Interviewer: What is the target, and where does the binder sit on it?

Designer: It is an archaeal cytotoxic translational repressor from a toxin-antitoxin system. The binder, an antibody Fv, is modelled against a site made of strands near both ends of the target chain, with neighboring helices and loops. All structures and outcomes here are computed rather than measured, so real binding may differ.

Interviewer: The target sequence is: MFSVSLHPDVVKFLDRLAEPDRKRCVDVLKKLKEDPFTPRSGVDIKKLKGEKRVMYRLRIGDYRFEYFVEGNSVYVVEAFKRSRGYRK

The starting design is: VH: QVQLVQSGAEVKKPGASVKVSCKGSGYSFRYFDIHWVRQAPGQRLEWIGEIRPNKGRTYYNQKFKGRVTLTVDISASTAYMELSSLRSEDTAVYYCARASYQNYTGVGDGVWGQGTLVTVSS VL: DVVMTQSPLSLPVTPGEPASISCRSSQSLVSKLSGNRLNWYLQKPGQSPQLLIYGASNRASGVPDRFSGSGSGTDFTLKISRVEAEDVGVYYCMQDKHYPHTFGQGTKVEIK

Computed backbone of the complex, before any changes:
């Protein structure tokens, strides 16, 4: 089992979300405890290319969480919503 | 093996500047914030500021506004705190500390450097 | 700045007896995700501070179960159920919800 740790900025990001979205994000982030590497049903993981170290991205609806794994710990370093672009 | 090793003690005159280094090892330096805290003799711990190495973003305690600069050298895994226009009341032990991530396992950790004594005297 | 106020500032103790340290903040430390953003540190003589309690009530790794934290909002307590000689030093509460982060005055625990 891995520990899942959130950068303080990720905590602030989650704190600002409406309760349904925050709960959904937290529930999916917790699933990284079992396996932070393997994409699977309900756990949309992508390995990122071109990074100085191996990084991963977890997609949860419009939200993205970027993390790395070191030892037995998952460190979630960034959180953001999908680019807004030109939408009407 | 996570360690923060700071530069050695310094003696400065009022009006000078000091630059304290903090070298991290045993972890991915660019993804952990570094906090700087000081402690004057017999006084409480005082937060100076923080820097996020990956983004270069800083937050400063306004008490030190204009006198403190936090920087990093990611390739050297080293953080720096520079304090200018030194006064006698800046005599303190200066610490760097790696910020803890918040986790769901109920385990927090903190890693502090050994401290750097800066003495400001005429 | 959020003012952190500790009581007592000096706490002479007899080994084997309990000790209790109060910390009050001038603003609420409640966070929706992470609970109360209140930490306790012990600084033993000649050493760097070490984390004892985070999130008001969670023991840091390696911290003995004789240490416990409680409280919510603005009022917090650190308890040592049975003080040991190795527990001497200065105890600080610290809040990390608001910028700047701030520490209490410290409570010096010493053997009488």
């Amino acid at each position: 089992m891995f520990s899942v740790s959130l950068h303080p900025d990720v905590v602030k990001f989650l704190d600002r979300l409406a309760e349904p979205d925050r709960k959904r994000c937290v529930d999916v982030l917790k699933k990284l405890k079992e396996d932070p590497f393997t994409p699977r049903s309900g756990v949309d993981i992508k390995k990122l290319k071109g990074e100085k170290r191996v990084m991963y991205r977890l997609r949860i609806g419009d939200y993205r969480f970027e993390y790395f794994v070191e030892g037995n710990s998952v460190y979630v370093v960034e959180a953001f919503k999908r680019s807004r672009g030109y939408r009407k | 093996q996570v360690q923060l090793v700071q530069s050695g003690a310094e003696v400065k005159k009022p009006g000078a500047s000091v630059k304290v280094s903090c070298k991290g090892s045993g972890y991915s330096f660019r993804y952990f914030d570094i906090h700087w805290v000081r402690q004057a003799p017999g006084q409480r711990l005082e937060w100076i500021g923080e820097i996020r190495p990956n983004k270069g973003r800083t937050y400063y305690n306004q008490k030190f506004k204009g006198r403190v600069t936090l920087t990093v050298d990611i390739s050297a895994s080293t953080a720096y705190m520079e304090l200018s226009s030194l006064r006698s009341e800046d005599t303190a032990v200066y610490y760097c500390a790696r910020a803890s991530y918040q986790n769901y396992t109920g385990v927090g950790d903190g890693v502090w450097g050994q401290g750097t004594l800066v003495t400001v005297s005429s | 700045d959020v003012v952190m106020t500790q009581s007592p500032l000096s706490l002479p103790v007899t080994p084997g007896e309990p000790a209790s340290i109060s910390c009050r903040s001038s603003q609420s430390l409640v966070s929706k995700l992470s609970g109360n953003r209140l930490n306790w540190y012990l600084q033993k003589p000649g050493q760097s501070p070490q984390l004892l309690i985070y999130g008001a009530s969670n023991r840091a790794s390696g911290v003995p179960d004789r240490f416990s934290g409680s409280g919510s909002g603005t009022d917090f307590t650190l308890k040592i159920s049975r003080v040991e000689a190795e527990d001497v030093g200065v105890y600080y509460c610290m809040q990390d919800k608001h910028y700047p982060h701030t520490f209490g005055q410290g409570t010096k625990v010493e053997i009488k």

How do we tell their residues apart?

Designer: Binder residues carry VH or VL, for the heavy or light chain, and are numbered sequentially rather than by an antibody scheme. Unprefixed residues are the target's. Each mutant is made from and compared with the working design, the best so far.

Interviewer: What happens with VH D33Q and VH Q102V?

Designer: The calculation strongly disfavors them. VH Q33 touches P8 but lacks the aspartate's hydrogen bond to H7. VH V102 keeps the backbone bond to L6 and the contact with V11. Hydrogen bonds from VH R52 to V77 and VL Y99 to K12 also disappear, so a disturbed polar network may be responsible.

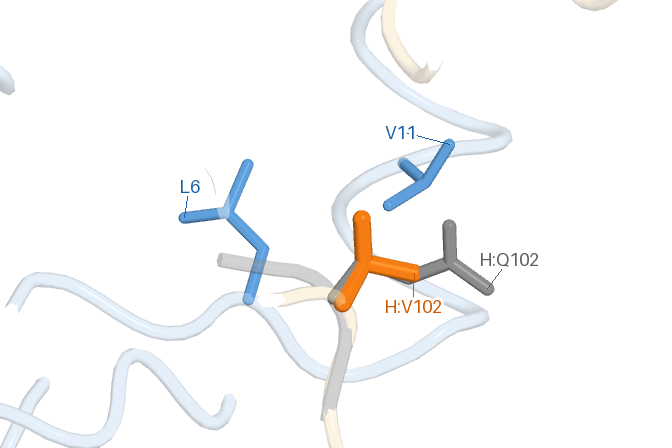
VH Q102V beside target L6 and V11, with the old side chain gray, the new one orange and target residues blue. Here and below, any dashes link polar atoms that lie close in one sampled model; some don't hold up in repeat predictions, and the text doesn't count them.

Interviewer: And VH R57N with VH S100T?

Designer: This mutant comes out behind. VH R57 forms a salt bridge with D9, which the shorter, neutral asparagine cannot replace. VH position 100 only grazes P8 either way, making the lost charge pair the likelier cause.

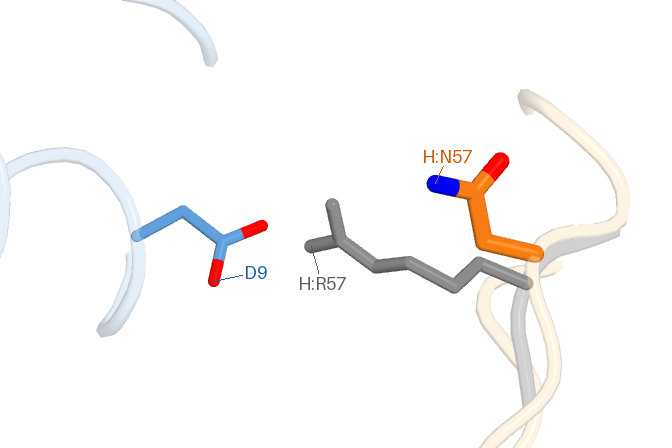
VH R57N near target D9.

Interviewer: How do VH Y31W and VH F32Y fare?

Designer: They are expected to hurt badly. In the working design, VH Y31 lies against R53, M55, F68 and V77, and VH F32 against Y75. Larger rings may not fit there, but the mutant cannot be placed reliably, so its contacts are unknown.

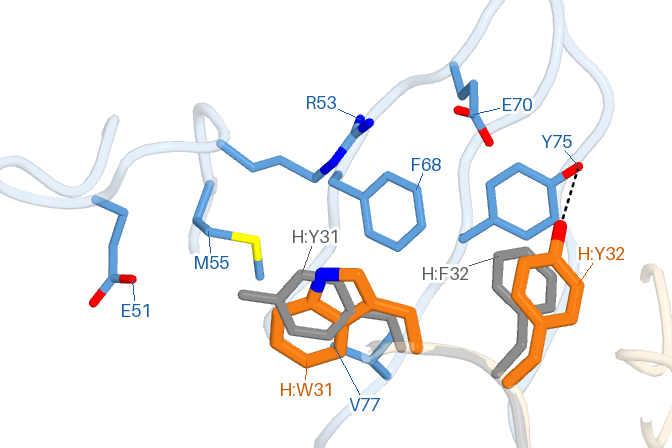
VH Y31W and VH F32Y with target R53, M55, F68, Y75 and V77.

Interviewer: What about VH Y101K plus VH Q102Y?

Designer: They fall far behind in the prediction. The VH Y101 ring covers S5, L6, H7, Y75 and V77, while VH Q102 pairs with the L6 backbone. Their replacements merely brush S5 and Y75, and VH Y104 leaves V26 and K30. The CDR-H3 loop appears to lose its seating.

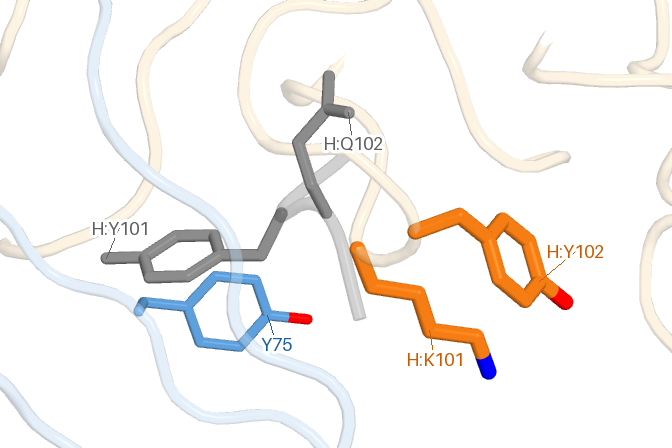
VH Y101K and VH Q102Y near target Y75, with the old binder laid onto the new pose.

Interviewer: Suppose the swaps are VH N54Y and VH R57Y?

Designer: That pair is disfavored. VH Y54 reaches V77, where asparagine has no stable contact, but VH Y57 gives up the salt bridge to D9. The added packing apparently does not repay that loss.

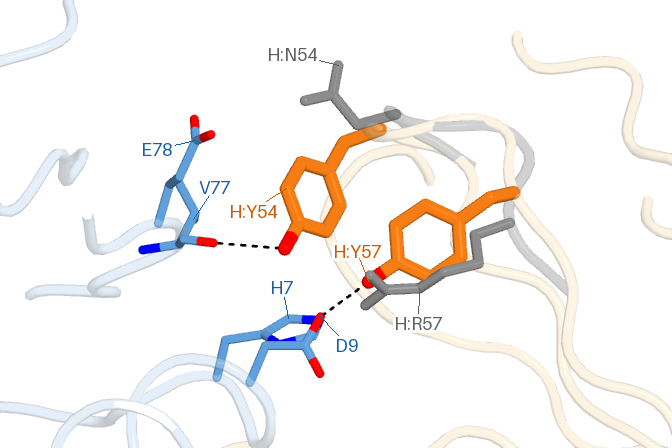
VH N54Y and VH R57Y with target H7, D9, V77 and E78.

Interviewer: What do VH R57L and VL S31L do?

Designer: They are expected to hurt. Leucine can supply neither the VH salt bridge to D9 nor the VL hydrogen bond to D15. Both acidic residues lose a polar partner, which plausibly explains the result.

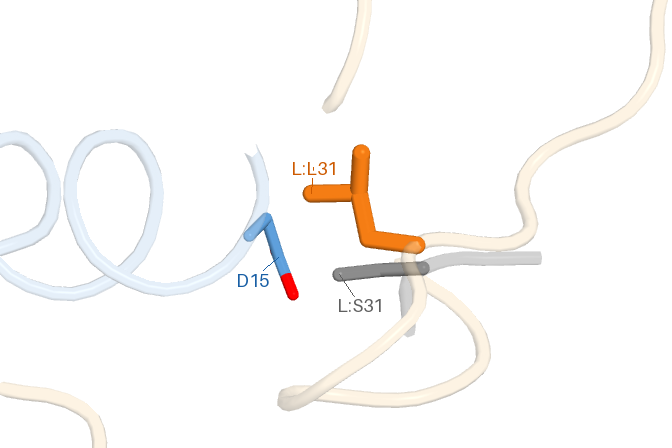
VL S31L beside target D15.

Interviewer: And VH D33E together with VL S31R?

Designer: They come out about level, so the working design stays. VL R31 turns the hydrogen bond with D15 into a salt bridge. VH E33 still touches H7, but loses its hydrogen bond and brings negative charge near D9. Gain and cost may cancel.

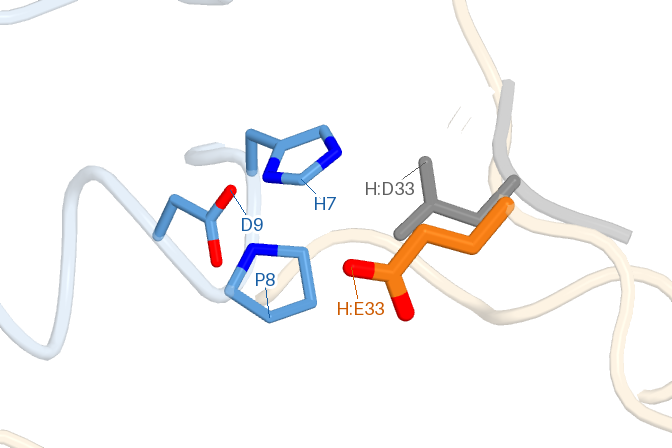
VH D33E with target H7, P8 and D9.

Interviewer: How about VH Y101M and VL K32G?

Designer: The calculation favors them, and both enter the working design. Flexible, nonpolar methionine keeps the tyrosine's contacts with S5, L6, H7 and Y75, though not V77. Glycine removes a positive charge that sits close to R22. Relieving that repulsion may outweigh the loss of VL S31's hydrogen bond to D15, but neither swap is tested alone.

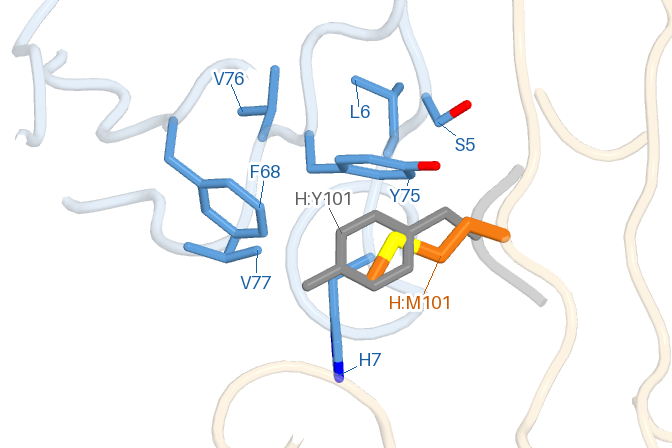
VH Y101M among target S5, L6, H7, Y75 and V77.

Interviewer: What does VH M101S do by itself?

Designer: It is strongly disfavored. Serine holds none of methionine's contacts, and neighboring VH Q102 loses its backbone bond to L6. Taken with the lysine mutant, this suggests that the position needs a substantial, uncharged side chain to seat the loop.

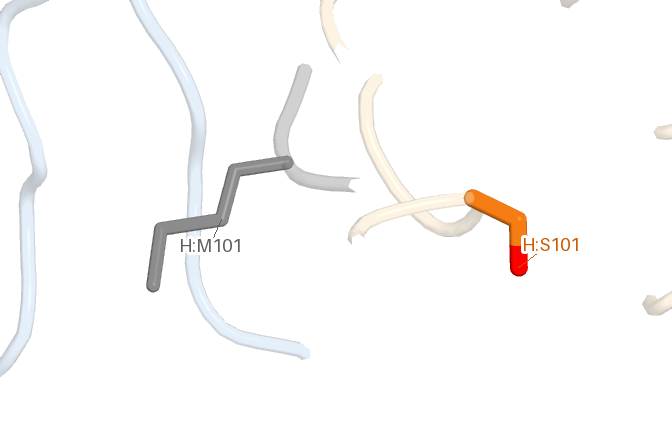
VH M101S, with the old binder laid onto the new pose.

Interviewer: Where do VH R52Y and VH V107H land?

Designer: They come out ahead, and both are carried forward. VH Y52 still rests against H7 but gives up arginine's salt bridges to D9 and E78 and its bond to the V77 backbone. VH K55 picks up a bridge to D9, perhaps compensating. VH position 107 has no stable target contact before or after, so the contacts do not fully explain the gain.

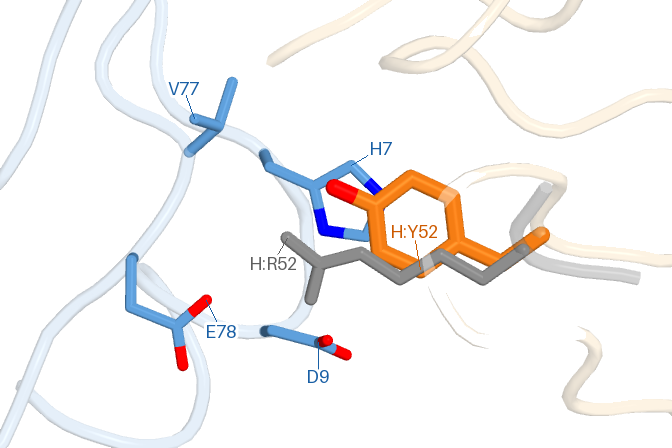
VH R52Y with target H7, D9, V77 and E78.

Interviewer: What about VH R57S with VL L33V?

Designer: This mutant is expected to hurt considerably. Serine drops the bridge to D9, and VH K55 loses its bridge to E78. VL V33 retains the L14 contact and backbone bond to D15, but touches R22 instead of V26. Weaker charge pairing and altered helix packing could both contribute.

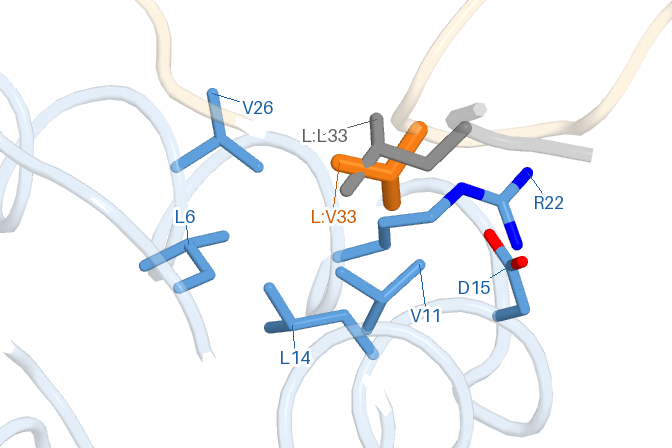
VL L33V among target L14, D15, R22 and V26.

Interviewer: And VL L33V paired with VH Y27H?

Designer: That comes out behind. Valine again trades V26 for R22. VH position 27 stays peripheral, although adjacent VH S28 loses its hydrogen bond to R53. Both valine mutants fit the idea that leucine's longer reach is useful, without isolating it.

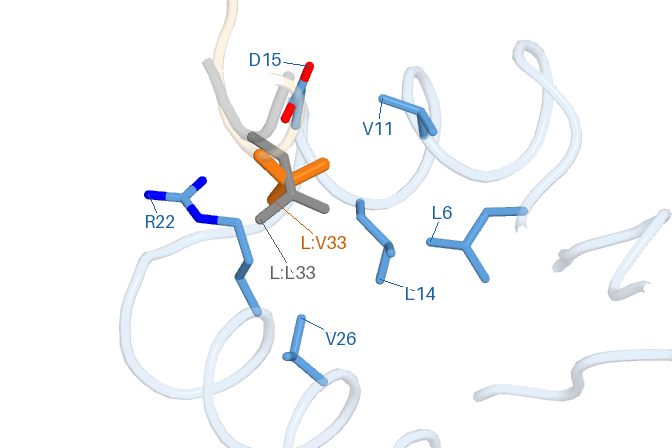
VL L33V with target V11, L14, D15, R22 and V26.

Interviewer: How does VH Y104I fare?

Designer: It is favored by the calculation and joins the working design. Isoleucine keeps the backbone bond to V4 and contacts with V4, L6 and K30, while exchanging V26 for L29. Next door, VH T105 gains hydrogen bonds to the backbones of F2 and V4. The smaller, branched side chain probably lets the loop lie more closely along the target strand.

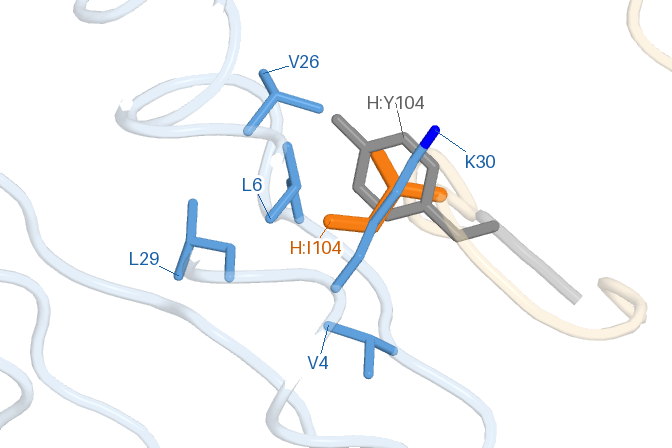
VH Y104I among target V4, L6, V26, L29 and K30.

Interviewer: What follows from VH Y31L and VH F32M?

Designer: The prediction puts them far behind. VH L31 keeps F68 but loses R53 and V77, while VH M32 keeps Y75 but loses F68. Both are hydrophobic, so this patch seems to prefer the broad, flat shape of the original rings.

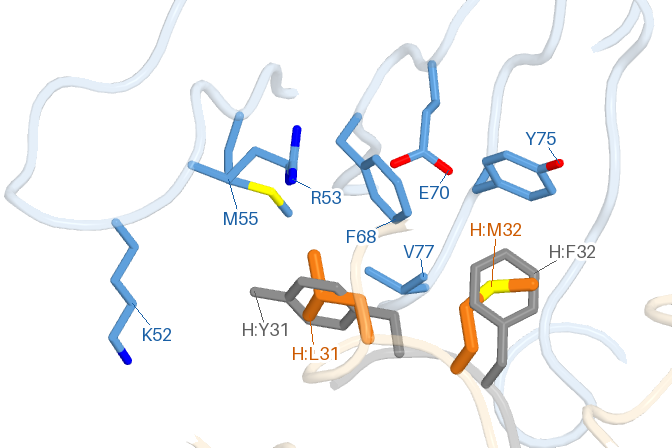
VH Y31L and VH F32M with target R53, F68, Y75 and V77.

Interviewer: And the single swap VH G106L?

Designer: It is expected to hurt greatly. Leucine presses against S3, which glycine only skims, but VH T105 loses hydrogen bonds to the F2 and V4 backbones and its contact with K30. Glycine's small size or backbone freedom probably permits that strand pairing.

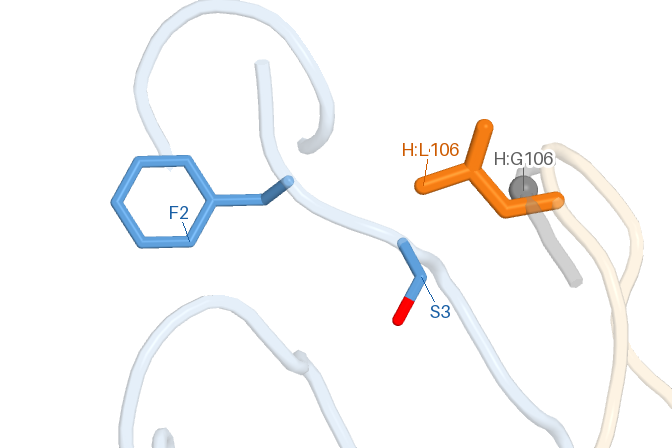
VH G106L beside target F2 and S3.

Interviewer: What about VH Y31T and VH I104F?

Designer: The calculation heavily disfavors them. VH F104 adds V26 and K33 to isoleucine's contacts. However, VH T31 loses R53 and V77, and VH S28 loses its hydrogen bonds to E70. The damage appears to center on CDR-H1, leaving phenylalanine's own effect uncertain.

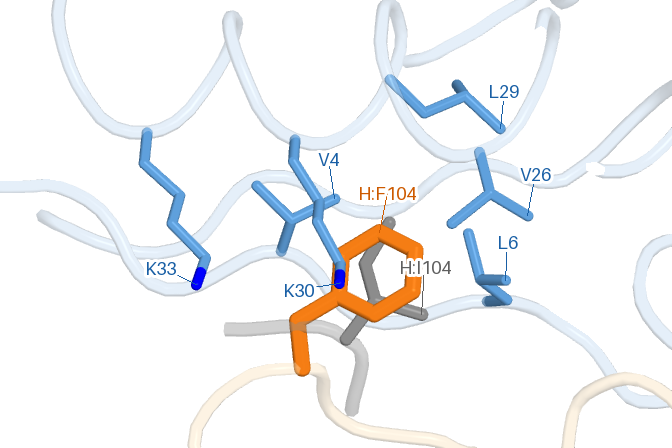
VH I104F among target V4, L6, V26, L29, K30 and K33.

Interviewer: How do VH T105L and VL S34D compare with the working design?

Designer: They come out behind. Leucine touches V4, K30 and K33 but loses threonine's hydrogen bonds to F2 and V4, and VH I104 parts from L29 and K30. VL D34 loses only a glancing contact with V11, so the broken strand pairing is the likelier explanation.

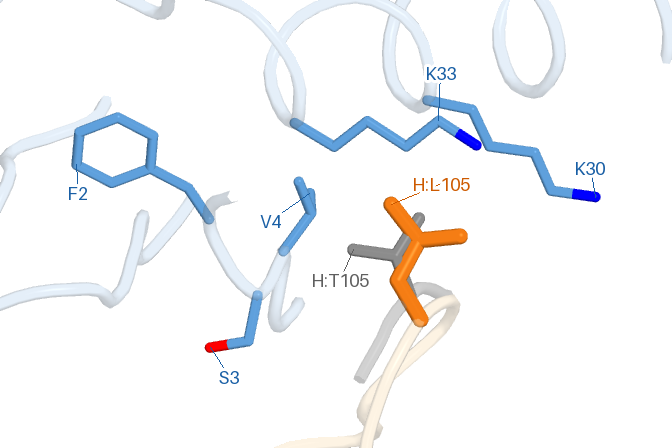
VH T105L with target F2, S3, V4, K30 and K33.

Interviewer: Which design is best overall?

Designer: The one carrying VH R52Y, VH Y101M, VH Y104I, VH V107H and VL K32G. It comes out far ahead of the start, with a confidently predicted interface.

Its sequence is: VH: QVQLVQSGAEVKKPGASVKVSCKGSGYSFRYFDIHWVRQAPGQRLEWIGEIYPNKGRTYYNQKFKGRVTLTVDISASTAYMELSSLRSEDTAVYYCARASMQNITGHGDGVWGQGTLVTVSS VL: DVVMTQSPLSLPVTPGEPASISCRSSQSLVSGLSGNRLNWYLQKPGQSPQLLIYGASNRASGVPDRFSGSGSGTDFTLKISRVEAEDVGVYYCMQDKHYPHTFGQGTKVEIK

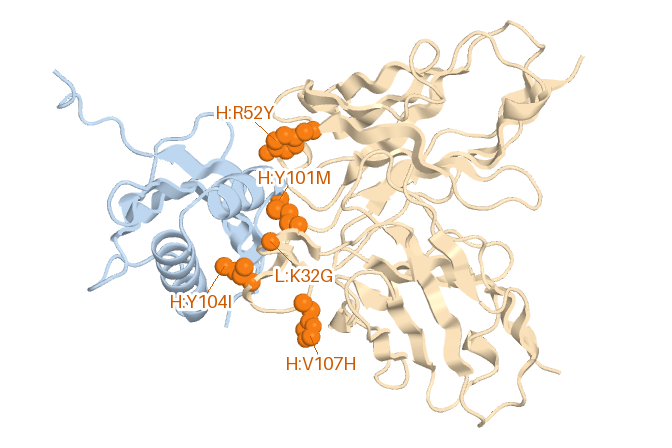
The whole final complex, with the target pale blue, the binder pale orange and side chains that differ from the start as orange spheres.

Interviewer: So what does this target want from a binder?

Designer: The predictions favor a CDR-H3 that runs along the target's first strand, with backbone bonds from VH Q102 to L6 and from VH I104 and VH T105 to V4. That arrangement does best with nonpolar bulk such as methionine at VH 101, isoleucine at VH 104, hydrogen-bonding threonine at VH 105 and glycine at VH 106.

Around it, they favor the rings of VH Y31 and VH F32 over F68, Y75 and V77, and VL L33 against the helices. Positive VH K55 and VH R57 suit the acidic patch of D9 and E78, while VH D33 and VH Y52 meet H7.

The predictions argue against serine at VH 101 and bulk at VH 106. Less certainly, because those swaps come in pairs, they also discourage removing the charge at VH 57, replacing the rings at VH 31 and VH 32, shortening VL L33 or placing positive charge beside R22. Extra packing tends not to pay when it costs the hydrogen bonds along the strand.